# Mutating a nanobody against a Psilocybe SnoaL-like protein

The surface this nanobody covers on its target, a SnoaL-like domain-containing protein from Psilocybe, is a largely nonpolar patch of helix, strand and loop with polar residues along its edge. All structures and effects on binding here are computed estimates, not measurements.

Target sequence: MSTSEITRQVAQEWFGYVQNHHYEKLDALATPTANWWVGGSKDKIPVAGDMPYPQRRQSTQQLNEGADKSSTELVGLTVDGSVAVLEVHRTLDGPGEKHYDTYAIVKLILNEEGKIQEVREYLDFFALFKYLGVPGF

Starting nanobody: QVQLVESGGGLVQPGGSLRLSCAASGFSITGYDMNWYRQVPGQGLEWVTSINVYGDADYADSVKGRFTVSRDNPKSTVSLQMNSLKPEDTGVYYCMAQDVTNPYLLHWGQGTQVTVSS

The two are predicted to dock like this:
Amino acid sequence: MSTSEITRQVAQEWFGYVQNHHYEKLDALATPTANWWVGGSKDKIPVAGDMPYPQRRQSTQQLNEGADKSSTELVGLTVDGSVAVLEVHRTLDGPGEKHYDTYAIVKLILNEEGKIQEVREYLDFFALFKYLGVPGF
Amino acid sequence: QVQLVESGGGLVQPGGSLRLSCAASGFSITGYDMNWYRQVPGQGLEWVTSINVYGDADYADSVKGRFTVSRDNPKSTVSLQMNSLKPEDTGVYYCMAQDVTNPYLLHWGQGTQVTVSS
Repeated sequence: MSTSEITRQVAQEWFGYVQNHHYEKLDALATPTANWWVGGSKDKIPVAGDMPYPQRRQSTQQLNEGADKSSTELVGLTVDGSVAVLEVHRTLDGPGEKHYDTYAIVKLILNEEGKIQEVREYLDFFALFKYLGVPGF
Repeated sequence: QVQLVESGGGLVQPGGSLRLSCAASGFSITGYDMNWYRQVPGQGLEWVTSINVYGDADYADSVKGRFTVSRDNPKSTVSLQMNSLKPEDTGVYYCMAQDVTNPYLLHWGQGTQVTVSS
């Protein structure tokens, strides 16, 4: 199996666990020291920055489970070597008629053993801040 | 009920001072990084200052040396001492608590108006 074939398989597993709410299985796909970065200026953007993968996974799970309905759909998957880039469409219907409907990019970087070592997530902060009730959004 | 309530805003002349207070109820601020943001007329939300769970403060360049943030965990309060106020400091000031273990867990106050005008 080529490096790209392994990477595609892991990315498809990762996405499948997210889409089907099997959050407990996501940690097994990553190394113990894996990092999950959310893009943005840490000093000015709440939620942005580096976080240990299990901690970010837990916070993502809590956000989705706090919604009345959540869905994630795969728009595209691009793989080159040990790197996968997923485009996803996310919707959340939250308490109080809150609604989130936008797109994100998730980059997975695997180590030589085929385990996720880094996640780099790029998301729509305007939509997220509106959903979270940030003043002015 | 989880709530943040800001107070201490008002009308002040340029060069004057105000002290804002933010009181938390329904949760302890001990596990939260505490923040002040402001919404300036005709502009979006602007970060002003943060004070982390260890008491380390950081400031936007526009307020450094003039503003001082502090926290009192036993009283579940945060204070913002604002000195040498300028007309450009006019805005609605919001307190925000962010959980250090869940970055999506945010609590915002309703805001307090600060007006700096002669």

Numbering is sequential along each chain, not an antibody scheme. Mutations are always in the binder, and each design is compared with the incumbent, the best so far, beginning with the starting nanobody.

## Design 1: T101R+Y104E

Q: In CDR3, T101 grazes target Q55, and Y104 lies against target V47, S59, L63 and L128. How does affinity compare after T101R+Y104E?

A: Predicted affinity is far lower, with no reliable pose. Glutamate probably suits the tyrosine's greasy surroundings poorly, though T101R may contribute.

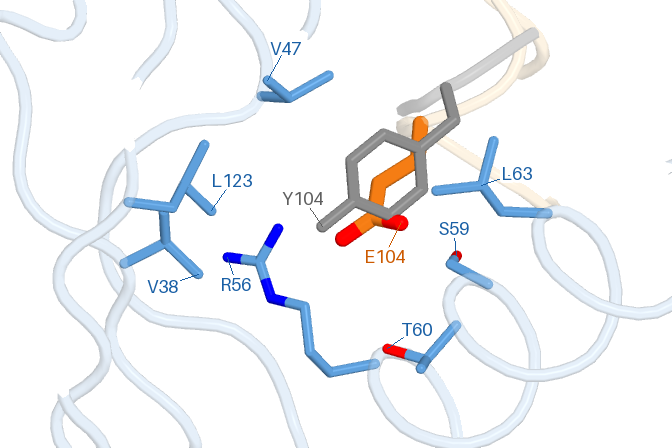
Y104E near target V47, S59 and L63, with the old side chain gray, the new one orange and target residues blue. Each close-up shows one of several predicted models, with close polar atoms joined by dashes; only those that persist from model to model count as bonds in the text.

## Design 2: T101A+Y104F+L106I

Q: Nearby, L106 rests on target P46 and L132. What does changing it along with T101 and Y104, in T101A+Y104F+L106I, do to engagement?

A: Engagement is probably much weaker, and no dependable pose emerges. Losing the tyrosine hydroxyl or branching position 106 could matter, but no mutation is isolated.

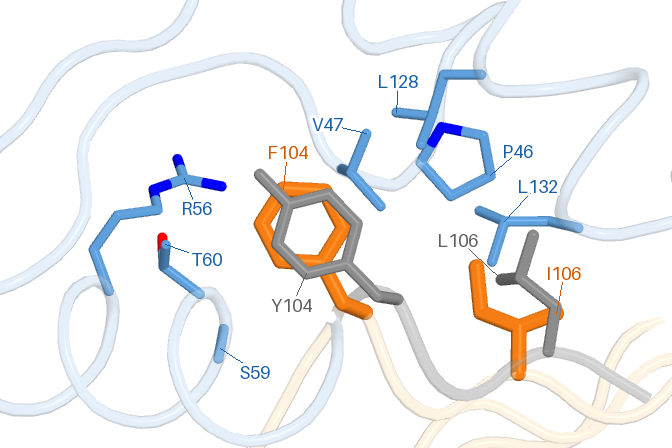
Y104F and L106I near target P46, V47, L128 and L132.

## Design 3: Y104L

Q: Does Y104L alone, facing target V47, L63 and L128, bind more tightly?

A: No; predicted binding is far weaker and the pose uncertain. Being hydrophobic is apparently not enough, perhaps because leucine lacks the ring's reach and flat face.

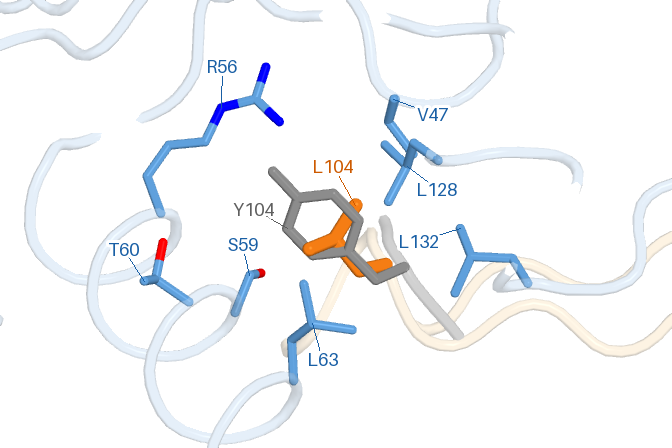
Y104L among target V47, L63 and L128.

## Design 4: Q98F+Y104R

Q: Q98 leans on target P46, while Y104 occupies the nonpolar patch. Imagine Q98F+Y104R: how does its affinity compare?

A: Expected affinity falls steeply, without a credible pose. Arginine is long but charged, a likely mismatch for that patch; the effect of Q98F cannot be separated.

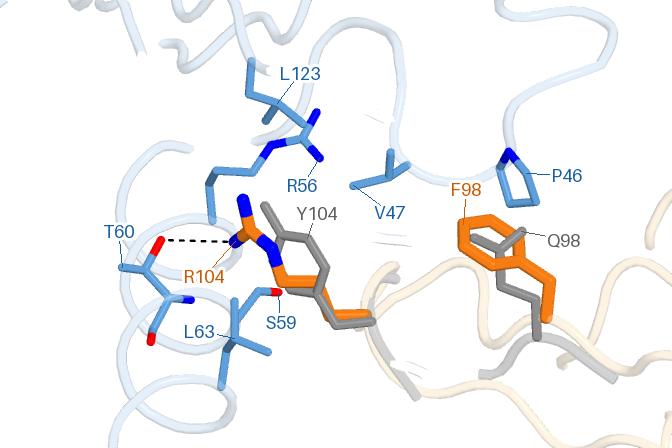
Y104R and Q98F near target P46, V47 and L63.

## Design 5: T101G+P103T

Q: T101 skims target Q55, and P103 contacts target V47, M51 and S59. What follows for engagement from T101G+P103T?

A: Predicted engagement is much stronger, and this becomes the incumbent. G101 brushes target Q58, S59 and Q62, while T103 keeps target M51 and S59 and adds a backbone hydrogen bond to S59. Framework W47 gains a backbone bond to target D43. A more flexible loop may settle better, though neither mutation earns sole credit.

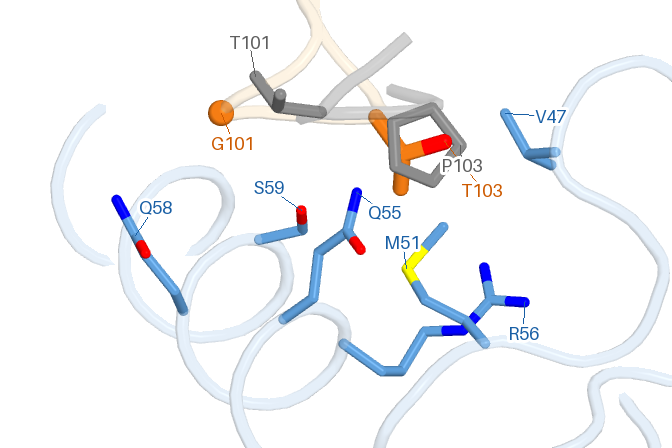
P103T and T101G beside target M51, Q55, Q58 and S59.

## Design 6: N102E

Q: N102 now sits against target Q62. Does N102E bind more tightly than the incumbent?

A: No; modelled binding is weaker. E102 keeps that contact and hydrogen-bonds to target Q62, so the contacts do not explain the loss. Partly burying a charge may be costly.

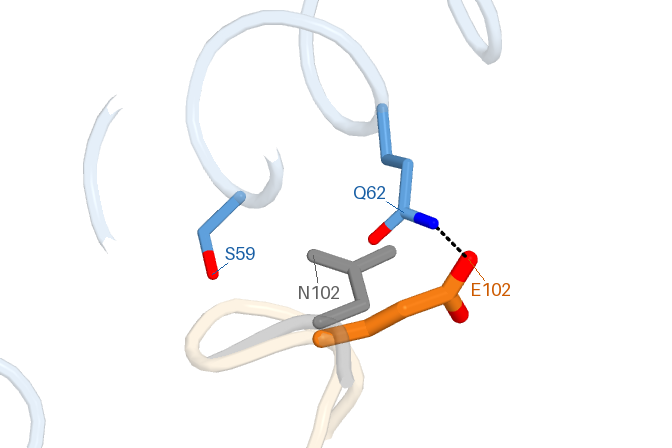
N102E beside target S59 and Q62.

## Design 7: V100A+G101T+T103P

Q: V100 makes a backbone hydrogen bond to target Q55, G101 brushes the same helix, and T103 touches target M51 and S59. Where does V100A+G101T+T103P leave affinity?

A: Predicted affinity is lower. A100 only grazes target Q55, and the backbone bonds from binder positions 103 and 47 disappear. T101 gains backbone bonds to target Q55 and S59, apparently too little to compensate.

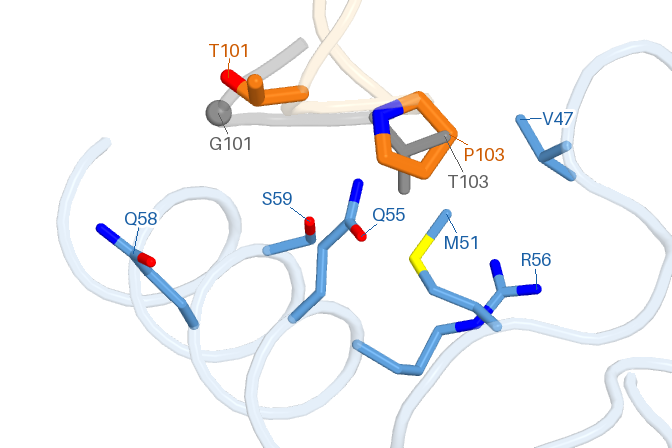
T103P and G101T near target M51, Q55 and S59.

## Design 8: Y104K

Q: In the incumbent, Y104 also reaches target L132. Predict the consequence of Y104K for engagement.

A: Engagement is probably far weaker, with no trustworthy pose. Lysine presumably brings charge among the target's leucines without replacing the ring's surface.

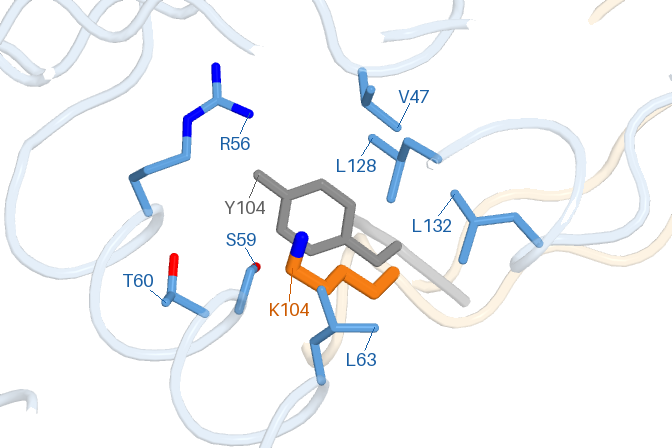
Y104K laid onto the earlier design's pose, among target V47, L63, L128 and L132.

## Design 9: V100L+T103V+Y104V

Q: V100 and T103 bond through the backbone to target Q55 and S59, beside Y104 in its patch. Does V100L+T103V+Y104V bind more tightly?

A: No; computed binding is much weaker, and placement is unreliable. Valine is probably too short at 104, although the other mutations may add to the loss.

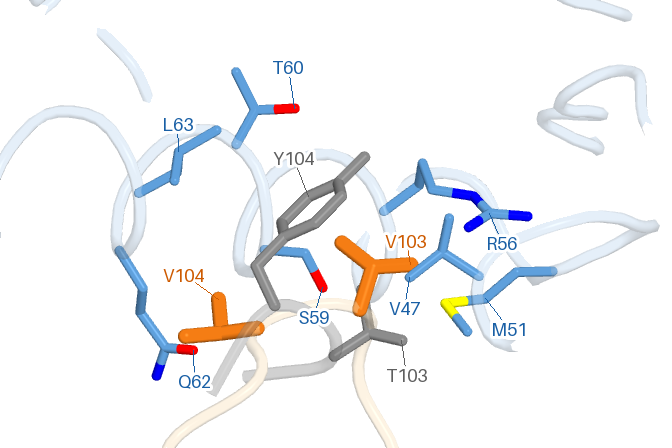
Y104V and T103V near target V47, M51, S59 and L63.

## Design 10: D58S

Q: D58, in CDR2, just reaches target K42. How does affinity compare with D58S?

A: Predicted affinity is roughly unchanged, and the incumbent stays. S58 has no lasting target contact, suggesting that this peripheral charge contributes little.

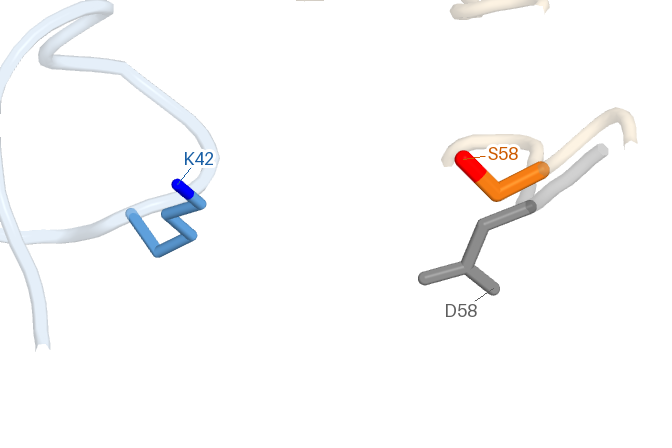
D58S near target K42.

## Design 11: L106M

Q: L106 currently rests against target V47. What does L106M mean for engagement?

A: Engagement is probably stronger, and L106M is carried forward. M106 contacts target P46 and L132; its longer, unbranched chain plausibly fits between these nonpolar residues more easily.

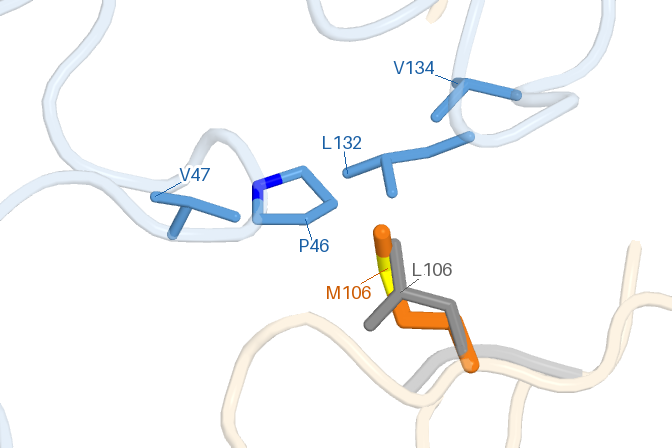
L106M among target P46, V47, L132 and V134.

## Design 12: T30S+G101T+T103P

Q: T30, in CDR1, has no steady partner. G101 and T103 make backbone bonds to target Q58 and S59, respectively. Does T30S+G101T+T103P bind more tightly?

A: No; predicted binding is essentially unchanged, so the incumbent stands. S30 remains free, T101 grazes target Q55 and S59, and P103 touches target M51 and S59. With M106 present, the lost backbone bonds seem dispensable.

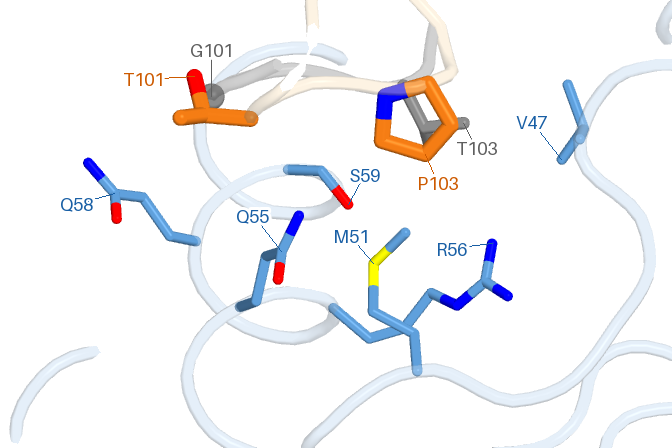
T103P and G101T beside target M51, Q55, Q58 and S59.

## Design 13: T103L+Y104Q

Q: T103 meets target M51 and S59, and Y104 spans target V47 to L132. Imagine T103L+Y104Q: how does affinity compare?

A: Expected affinity is far lower, with no convincing pose. A polar amide probably cannot replace the ring, and leucine may crowd position 103.

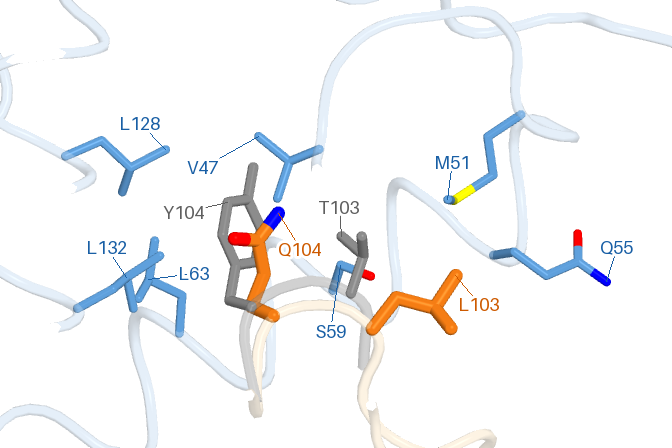
Y104Q and T103L near target V47, M51, L63 and L128.

## Design 14: Q98H+T103P+L105K

Q: Q98 skims target V47, T103 meets target M51 and S59, and L105 has no regular contact. Predict engagement for Q98H+T103P+L105K.

A: Engagement is probably stronger, and this is the new incumbent. H98 lies against target P46, P103 retains target M51 and S59, and K105 stays free. In the framework, Y37 gains target K44 and I45, and L45 makes a backbone bond to target K44. Ring-to-ring packing at 98 may help, but the credit cannot be divided.

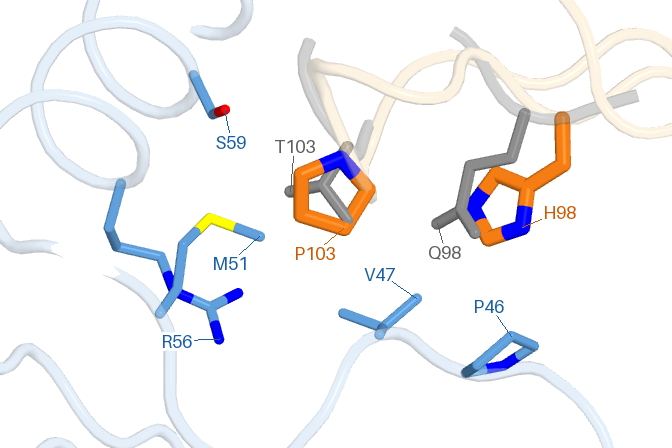
T103P and Q98H near target P46, M51 and S59.

## Design 15: Y104L

Q: Y104 now touches and hydrogen-bonds to target R56, besides contacting target V47, S59, L63 and L128. Does Y104L bind more tightly in this setting?

A: No; modelled binding is far weaker. L104 keeps target V47, S59 and L63 but misses R56 and L128, and the new Y37 and L45 contacts vanish despite a D58 salt bridge to target K44. Tyrosine's length and hydroxyl both plausibly matter.

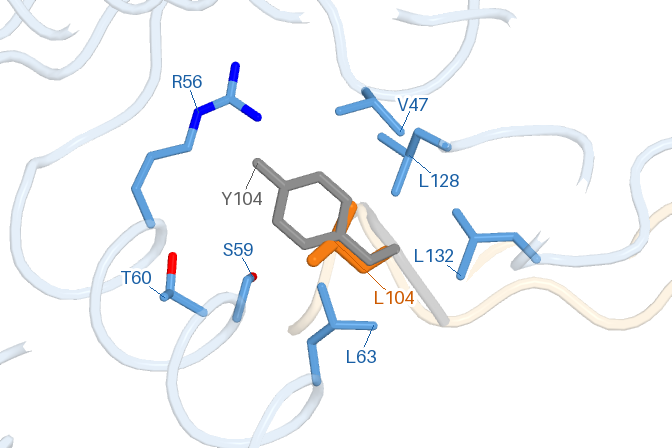
Y104L among target V47, R56, L63 and L128.

## Design 16: G101T+P103M

Q: G101 makes backbone bonds to target Q55 and S59, and P103 sits against target M51 and S59. How does affinity compare after G101T+P103M?

A: Predicted affinity is much lower. M103 reaches target V47, M51 and R56 and bonds through the backbone to S59, but T101 merely brushes the helix and Y104 loses its bond to target R56. Methionine's bulk may displace the loop, though it is not tested alone.

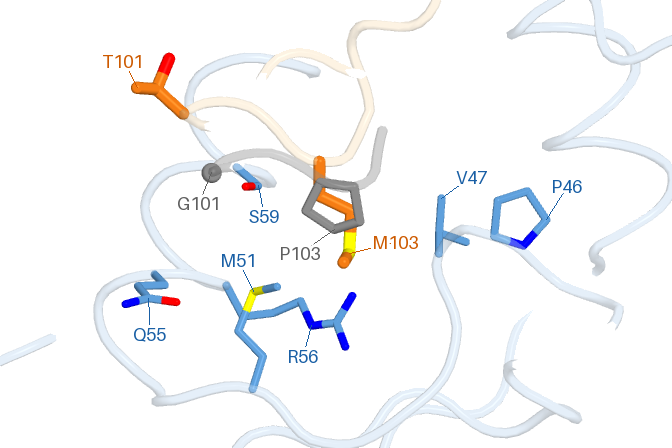
P103M and G101T near target V47, M51, R56 and S59.

## Design 17: G101K+N102K

Q: Beside G101 and its backbone bonds, N102 touches target S59 and hydrogen-bonds to target Q62. What does G101K+N102K do to engagement?

A: Engagement is probably far weaker. Both lysines only skim the helix, and the hydrogen bonds from both positions are gone. Long, charged side chains likely hinder close approach, perhaps also repelling target R56.

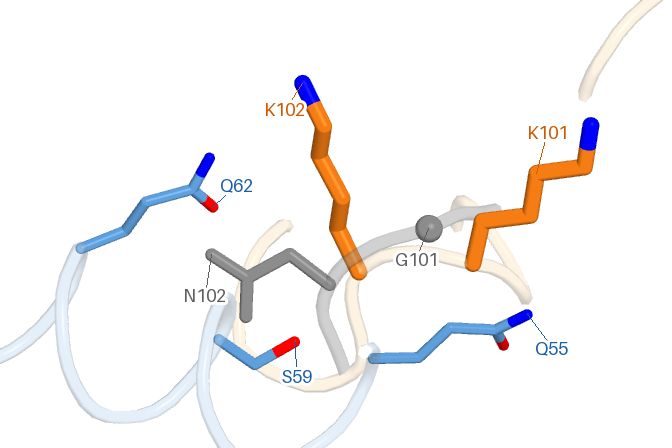
N102K and G101K near target Q55, S59 and Q62.

## The final nanobody

Design 14 is the overall best. It differs from the start by Q98H+T101G+L105K+L106M, is predicted to bind far better, and has a confidently modelled interface.

Final sequence: QVQLVESGGGLVQPGGSLRLSCAASGFSITGYDMNWYRQVPGQGLEWVTSINVYGDADYADSVKGRFTVSRDNPKSTVSLQMNSLKPEDTGVYYCMAHDVGNPYKMHWGQGTQVTVSS

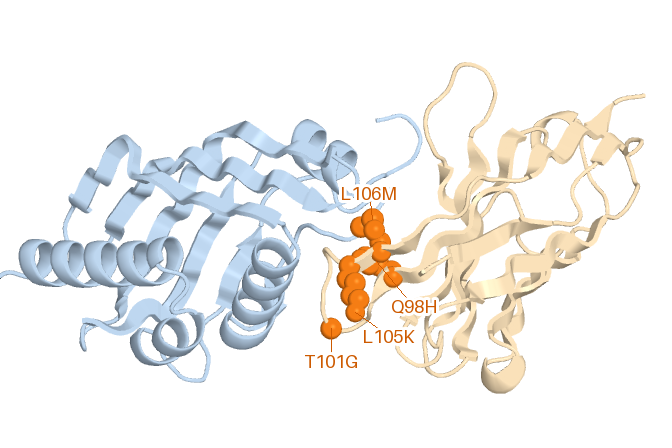
The whole final complex, with the target pale blue, the binder pale orange and side chains that differ from the start as orange spheres.

## What this target wants

Above all, the predictions favor tyrosine at binder position 104, covering target V47, L63 and L128 and hydrogen-bonding to target R56. Every design replacing it fares far worse.

Along the target helix, they favor compact residues: glycine at 101, although threonine can be tolerated, neutral asparagine at 102 facing target Q62, and proline or threonine at 103 against target M51 and S59.

Methionine is favored at 106, beside target L132, and histidine at 98 fits against target P46, though its benefit is not isolated. Framework Y37, L45, Y94 and W108 complete the interface on the target loops around K44 and P135.

The predictions argue against replacing Y104 or adding charge at 102 and, less certainly, against bulky side chains at 101 and 103.